# A nanobody at the strand and helix surface of CheD2

A helix glutamate stands out in this site on the probable chemoreceptor glutamine deamidase CheD 2 (CheD2) of Syntrophus aciditrophicus. The starting nanobody's CDR2 loop gathers around it with side-chain and backbone hydrogen bonds, while CDR3 lies along a nearby target strand.

Target sequence: MNSKAIKPSCEYFLLPGYIFMSPEPYLISTVVGSSVAVALWDADSKLGGMLSFLYPFRESSAESTAIYGNVAITYMVRMFREEGAKKKNLRSQIFGGAESDCCEADQIAHENVKTARSVLKKHGIKVISEDVGGRLGRKIVYNTFQNEALIYKVNTLRNSDWYPYDGQGRQA

Starting nanobody sequence: AVQLQASGGGFVQPGGSLRLSCAASGFTFSTYIMGWFRQAPGKEREFVSFITWLGGRTDYADSVKGRFTISRDNSKNTVYLQMNSLRAEDTATYYCAAKARFSYTGSGTTYTEYDYWGQGTQVTVSS

The predicted pose of the binder on its target:
């Protein structure tokens, strides 16, 4: 029934280290391995967005970018608030943090999830859903208007979809 | 068809003021971020200002901060640029632009990923 009500015509593929938001209905697609994606949604205005980060935390604001969880989440929350969203009306969802048998990758996956939870709690934002951990990567399609996500668990990710991301000119 | 029609340019003496307007049609104005850019002859197009969907955030190039004010009226589908204390270096063609989205990486200024562009209006500041 509701699957026929509203279907966003706009699509966006979210790359690691990016924050994307729009008041228009979007289907935001992304892929996460040990990285984490966070959806944020304002129940009043239907403003929605998603971010994807690779590393949990960075203190230096001079060199901080959205590849760090604390920076990305704080920035997106600020943008929602500047557009009039109240913290009590914000809803978040956390995805990713897949574990591997490699000790260092497992640490980063766990720390990314921990950081997402901690920073969202610090900002007083409800986490209404989590799909985190496990050994499989995730392909996610997030509908910003309905605040709903479809999650596909996958055995294999491309190198460009796996963490760390090896983009042109990128610094870790 | 999307149209962005900029107006309000003209000749003005240094220290004077102008108000640019950009009337939009062909899309839902309130769901677009609006920006102003300018291009002087022989120079590259440069960012001037942007304003988010409901005006919750505005930003300005350092060269115009404190002198220019961007605003929007969503009921009139129009974005404005109030330009005060004009200088000769402000002489340029001013373009309005629109994009439906905000994206951020933390490594730079607001991107030039605007979807729609106006034809521009000329501003000339000379004594």
């Amino acid at each position: 029934m509701n699957s026929k009500a509203i279907k966003p015509s706009c699509e966006y593929f979210l790359l690691p280290g990016y924050i994307f938001m729009s008041p228009e209905p979007y289907l935001i697609s992304t892929v996460v391995g040990s990285s984490v994606a966070v959806a944020l949604w304002d129940a009043d205005s239907k403003l929605g967005g998603m971010l994807s980060f690779l590393y949990p935390f960075r203190e230096s604001s001079a060199e901080s970018t959205a590849i760090y969880g604390n920076v990305a989440i704080t920035y997106m929350v600020r943008m929602f608030r500047e557009e009039g969203a109240k913290k009590k009306n914000l809803r978040s969802q956390i995805f990713g943090g897949a574990e591997s048998d490699c000790c260092e990758a497992d640490q980063i996956a766990h720390e990314n999830v921990k950081t997402a939870r901690s920073v969202l709690k610090k900002h007083g934002i409800k986490v209404i859903s989590e799909d985190v951990g496990g050994r499989l990567g995730r392909k996610i399609v997030y509908n910003t208007f309905q605040n709903e996500a479809l999650i596909y668990k996958v055995n294999t990710l491309r190198n460009s979809d796996w963490y760390p991301y090896d983009g042109q000119g990128r610094q870790a | 068809a999307v149209q962005l029609q900029a107006s309000g340019g003209g000749f003005v003496q240094p220290g004077g003021s102008l108000r640019l307007s950009c009337a939009a049609s062909g899309f839902t104005f309130s769901t677009y971020i609006m920006g102003w850019f300018r291009q002087a002859p022989g120079k590259e197009r440069e960012f001037v200002s942007f304003i988010t969907w409901l005006g919750g955030r505005t930003d300005y190039a350092d060269s115009v901060k404190g002198r220019f004010t961007i605003s929007r009226d969503n009921s009139k589908n129009t974005v404005y640029l109030q330009m005060n204390s004009l200088r000769a270096e402000d002489t340029a063609t001013y373009y309005c632009a629109a994009k439906a989205r905000f994206s951020y990486t933390g490594s730079g200024t607001t991107y030039t990923e605007y979807d729609y562009w106006g034809q521009g209006t000329q501003v000339t500041v000379s004594s």

Every structure and outcome here reflects how a prediction model sees the interface, and none comes from an experiment. Residues are numbered sequentially along each chain, not by an antibody scheme. Each mutant makes one substitution in the best nanobody so far, called the reference, and is compared with it.

## CDR1 and CDR2 beside the target's glutamates

Q: What follows from changing threonine 31 to methionine in CDR1?

A: The substitution is predicted to be harmful. The binder's Thr31 rests against target Pro23 and Glu24 and hydrogen-bonds to the glutamate. With methionine, the nanobody cannot be placed reliably. A plausible reason is that methionine has no side-chain donor to offer the carboxylate. The starting design remains the reference.

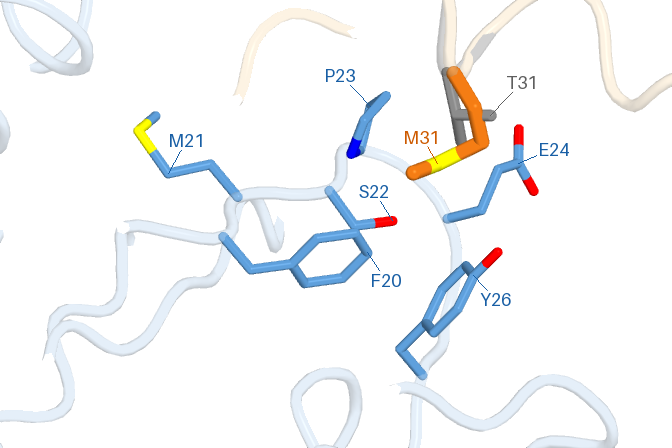
Threonine 31 to methionine near target Pro23 and Glu24, with the old binder laid onto the new pose, the old side chain gray, the new one orange and target residues blue. Here and below, any dashes link polar atoms that lie close in one sampled model; only those that persist from model to model count as bonds in the text.

Q: How does arginine 57 to valine in CDR2 fare?

A: This mutant is inferior by the score. The binder's Arg57 hydrogen-bonds to Tyr75 and lies against Met79 on the target helix, whereas the valine mutant has no dependable pose. Short and nonpolar, valine cannot make that hydrogen bond and probably reaches the helix poorly. Arginine stays.

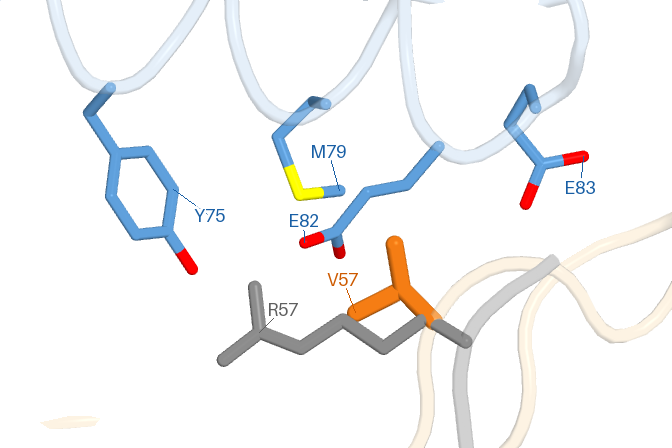
Arginine 57 to valine, with target Tyr75, Met79, Glu82 and Glu83.

Q: What is the effect of threonine 31 to lysine?

A: It is expected to help, and this mutant becomes the reference. The binder's Lys31 keeps the packing against target Pro23 and Glu24 and replaces the hydrogen bond with a salt bridge to Glu24. Elsewhere, binder Arg57 gains a salt bridge with target Glu82. Methionine is also long and flexible, so the benefit seems to come from lysine's charged tip more than its length.

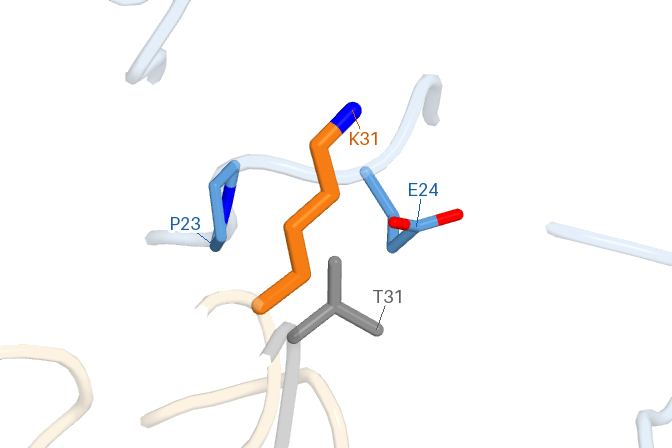
Threonine 31 to lysine beside target Pro23 and Glu24.

Q: How does threonine 52 to arginine in CDR2 compare with the reference?

A: It is computed to be highly unfavorable. The binder's Thr52 hydrogen-bonds to target Glu83, the glutamate that CDR2 surrounds. Arginine might seem a natural partner for it, yet no convincing complex emerges. The backbone of binder Leu54 and Gly56 also bonds to this glutamate, which probably leaves little room for so large a side chain.

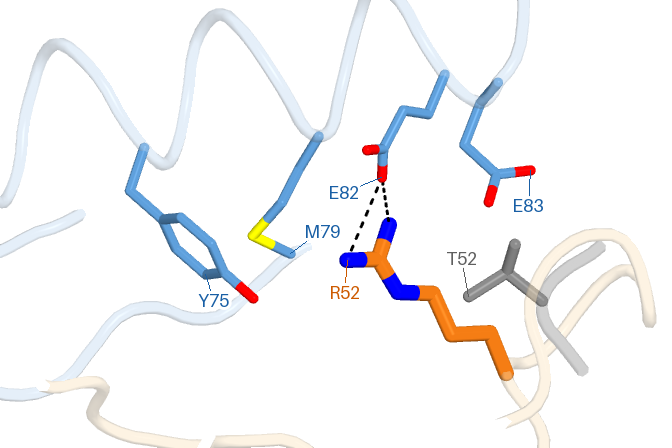
Threonine 52 to arginine, shown with target Tyr75, Met79, Glu82 and Glu83.

Q: What does arginine 57 to glutamine do?

A: It is expected to hurt greatly. In the reference, binder Arg57 touches target Tyr75 and Met79, hydrogen-bonds to Tyr75 and pairs with Glu82, although it sits near the positive charge of target Arg78. Glutamine would remove that repulsion, but the pose becomes uncertain. Taken with the valine result, this suggests that the position needs arginine's reach, its charge or both.

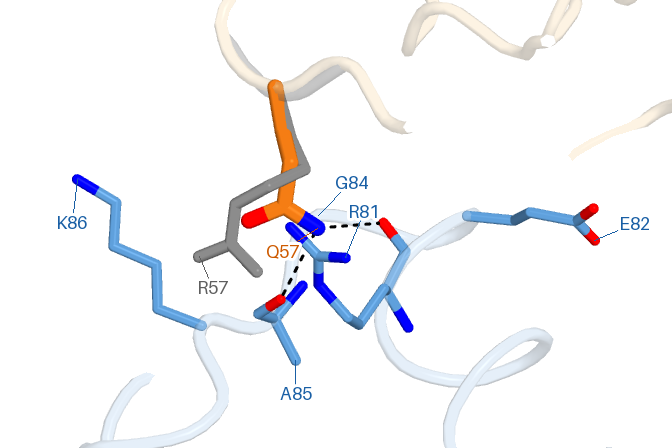
Arginine 57 to glutamine, with the old binder overlaid on the new pose near target Arg81, Glu82 and Lys86.

## CDR3 and CDR2 between the target's strand end and helix

Q: What comes of alanine 100 to asparagine in CDR3?

A: The mutant is far inferior by the score. The binder's Ala100 hydrogen-bonds through its backbone to target Ser22 and sits against target Glu24. Asparagine leaves no trustworthy pose to inspect. Its larger amide side chain may fit poorly where the backbone comes so close to the target, but the contacts do not establish this.

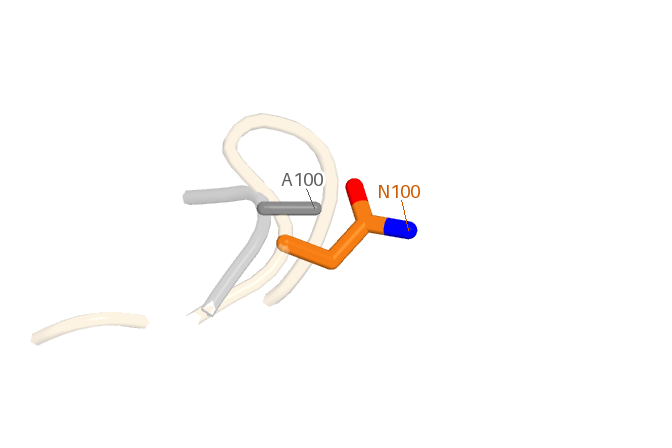
Alanine 100 to asparagine, with the old binder laid onto the new pose and no target residue near enough to draw.

Q: How does the design respond to tryptophan 53 to glutamate in CDR2?

A: The substitution is predicted to be very harmful. The broad ring of binder Trp53 covers target Met21, Pro23, Leu47 and Glu83, and with glutamate the nanobody finds no reliable position. The likely costs are the loss of cover for a largely nonpolar patch and a new negative charge beside target Glu83.

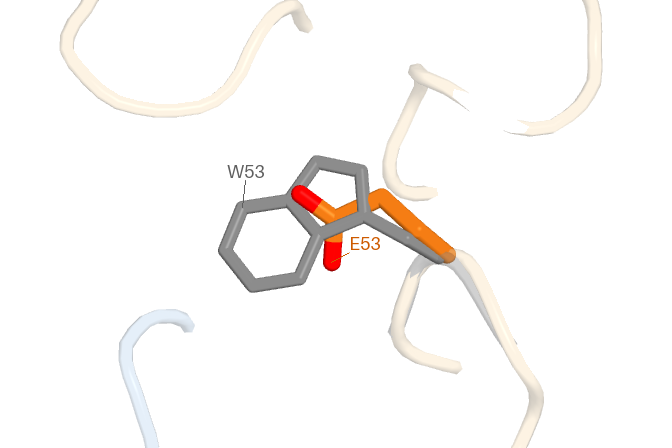
Tryptophan 53 to glutamate, with the old binder overlaid on the new pose and no target residue within drawing range.

Q: What about threonine 52 to asparagine?

A: It is computed to be strongly unfavorable, so the Lys31 mutant is still the reference. Asparagine could in principle replace threonine's hydrogen bond to target Glu83, but the modelled complex is unreliable. Since arginine can also donate hydrogen bonds, a donor alone appears insufficient. Threonine's compact shape and the placement of its hydroxyl probably matter.

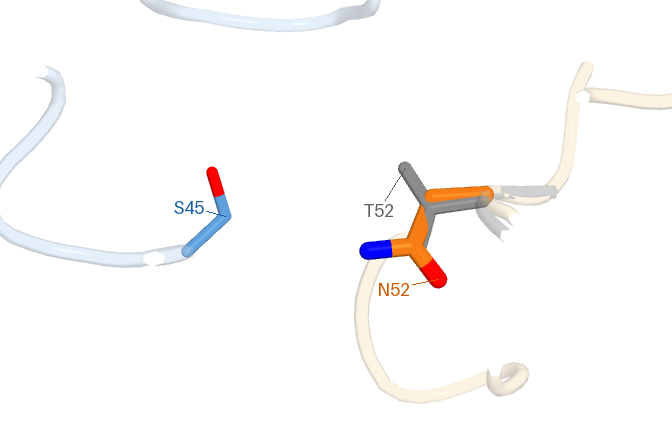
Threonine 52 to asparagine, with the old binder laid onto the new pose and target Ser45 drawn.

## The target's aromatic strands and neighboring helix

Q: What is the outcome of serine 103 to valine in CDR3?

A: This mutant is far superior by the score and becomes the reference. The binder's Ser103 only grazes target Tyr12, Ile19 and Phe20, whereas Val103 settles against target Tyr12, Tyr18 and Phe20. Its branched hydrocarbon probably suits these rings better than a small hydroxyl does. Elsewhere, binder Trp53 gains a backbone hydrogen bond to target Glu83, and binder Arg57 is no longer close to target Arg78.

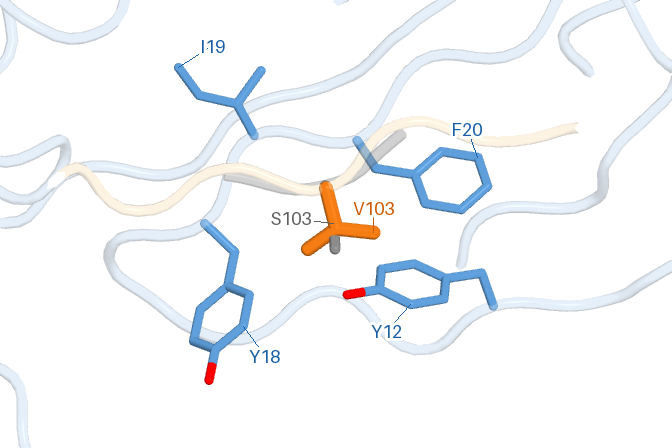
Serine 103 to valine among target Tyr12, Tyr18, Ile19 and Phe20.

Q: How does the adjacent substitution, phenylalanine 102 to threonine, fare?

A: It is expected to hurt badly. The binder's Phe102 shares a backbone hydrogen bond with target Met21 and presses its ring against target Tyr75 and Met79. Threonine keeps the bond but loses that packing, and binder Val103 loses contact with target Phe20. Among other shifts, binder Tyr104 now touches target Met79, apparently without making up for the missing ring. Backbone pairing alone seems inadequate here, and phenylalanine stays.

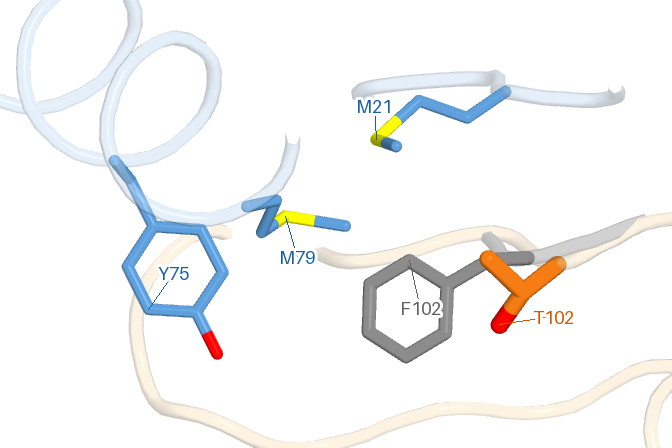
Phenylalanine 102 to threonine, with target Met21, Tyr75 and Met79.

Q: What results from glycine 56 to asparagine in CDR2?

A: The change is computed to be unfavorable and is not kept. The backbone of binder Gly56 hydrogen-bonds to target Glu83, while Asn56 instead leans on target Glu82 and bonds to its backbone. The hydrogen bonds from binder Trp53 to target Glu83 and from binder Arg57 to target Tyr75 also disappear, and binder Lys31 trades packing for a salt bridge at target Glu24. Glycine may permit a loop shape that serves its neighbors better.

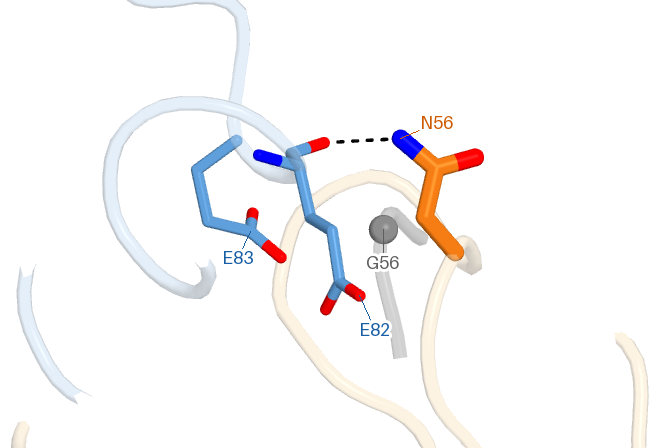
Glycine 56 to asparagine next to target Glu82 and Glu83.

## The flanks of the CDR3 strand

Q: What is the effect of alanine 100 to threonine?

A: It is predicted to be helpful and is carried forward into the reference. The binder's Thr100 keeps alanine's backbone hydrogen bond to target Ser22, and adds packing against target Glu24 and a hydrogen bond to target Tyr26. Binder Leu54 loses its packing against target Glu83. Threonine's shorter reach may place a polar group where asparagine's does not fit, although the asparagine mutant comes from an earlier reference.

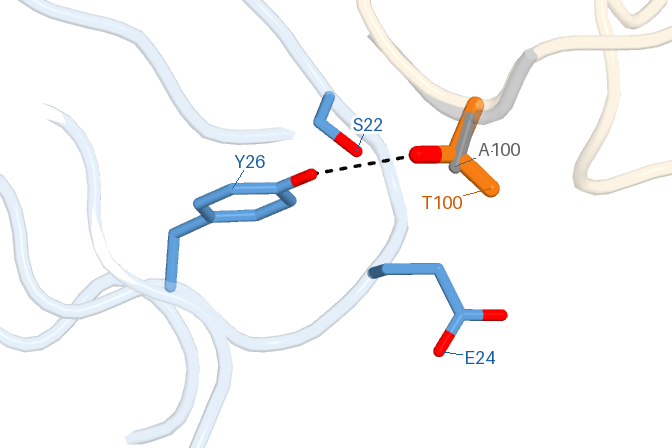
Alanine 100 to threonine, with target Ser22, Glu24 and Tyr26.

Q: How does arginine 101 to tyrosine compare?

A: By the score it is slightly inferior, so arginine stays. Either side chain lies against target Phe20, and the ring adds no new partner. Binder Phe102 loses packing against target Met21, while binder Lys31 exchanges packing for a salt bridge with target Glu24. These mixed shifts do not clearly explain the small difference.

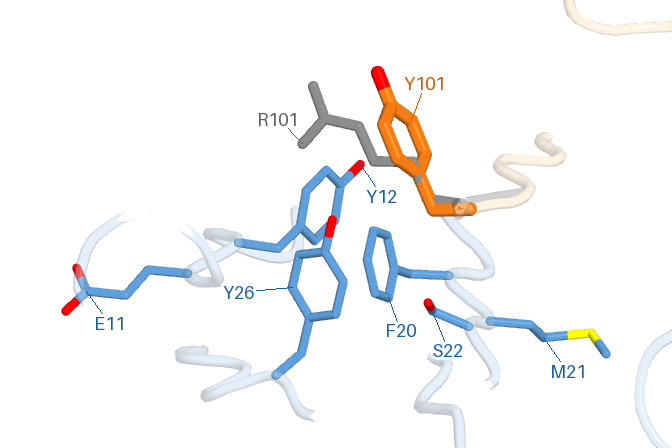
Arginine 101 to tyrosine, with target residues including Tyr12, Phe20 and Tyr26.

Q: What does threonine 105 to histidine do?

A: It is predicted to be harmless, about level with the reference, which stays unchanged. Both residues touch target Tyr18 and share a backbone hydrogen bond with target Ala66. Histidine also contacts target Gly17 and bonds to its backbone, and binder Arg101 gains packing and a hydrogen bond with target Tyr26. The added contacts bring no clear computed benefit.

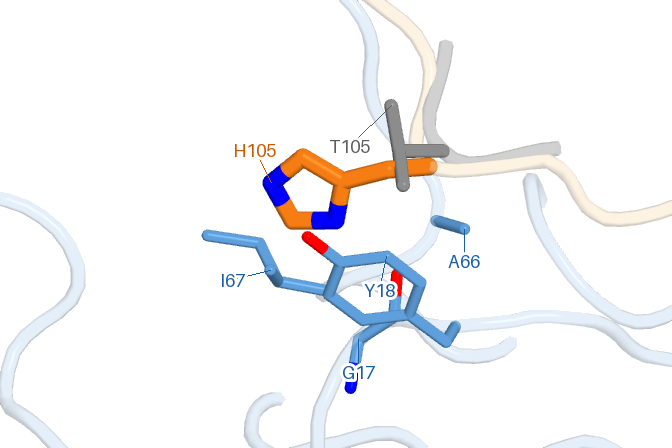
Threonine 105 to histidine near target Gly17, Tyr18, Ala66 and Ile67.

## The whole interface

The best design overall combines threonine 31 to lysine, alanine 100 to threonine and serine 103 to valine. It is far superior to the start by the score, and its interface is predicted with confidence.

Final nanobody sequence: AVQLQASGGGFVQPGGSLRLSCAASGFTFSKYIMGWFRQAPGKEREFVSFITWLGGRTDYADSVKGRFTISRDNSKNTVYLQMNSLRAEDTATYYCAAKTRFVYTGSGTTYTEYDYWGQGTQVTVSS

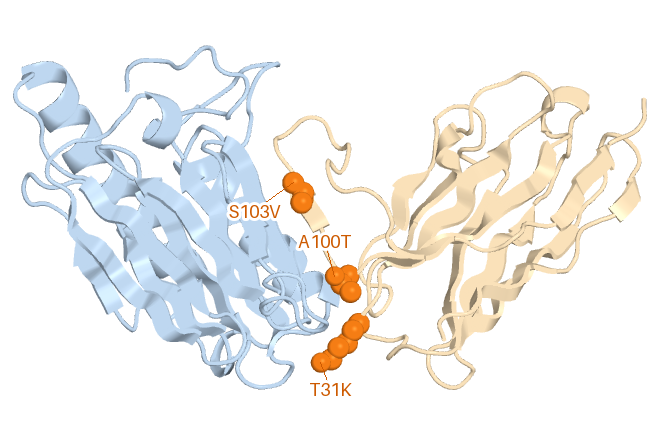
The final complex, with the target pale blue, the binder pale orange and the side chains that differ from the start as orange spheres.

In CDR3, the predictions favor backbone pairing from binder positions 102, 104 and 105 to target Met21, Ile19 and Ala66, supported by nonpolar side chains. They prefer phenylalanine at 102 against the target helix, valine at 103 against the aromatic strands, and threonine at 100 within reach of target Tyr26. Binder positions 101 and 105 appear more tolerant, though each is tested with only one alternative.

In CDR2, they favor Thr52 and Gly56 around target Glu83, the large Trp53 ring over the mostly nonpolar patch, and Arg57 reaching target Tyr75 and Glu82. In CDR1 they prefer lysine to threonine or methionine beside target Glu24, although its salt bridge comes and goes and is absent from the final model.

They disfavor longer side chains at binder position 52, asparagine at 56 or 100, shorter neutral residues at 57, and trading the rings at 53 and 102 for acidic or small polar groups.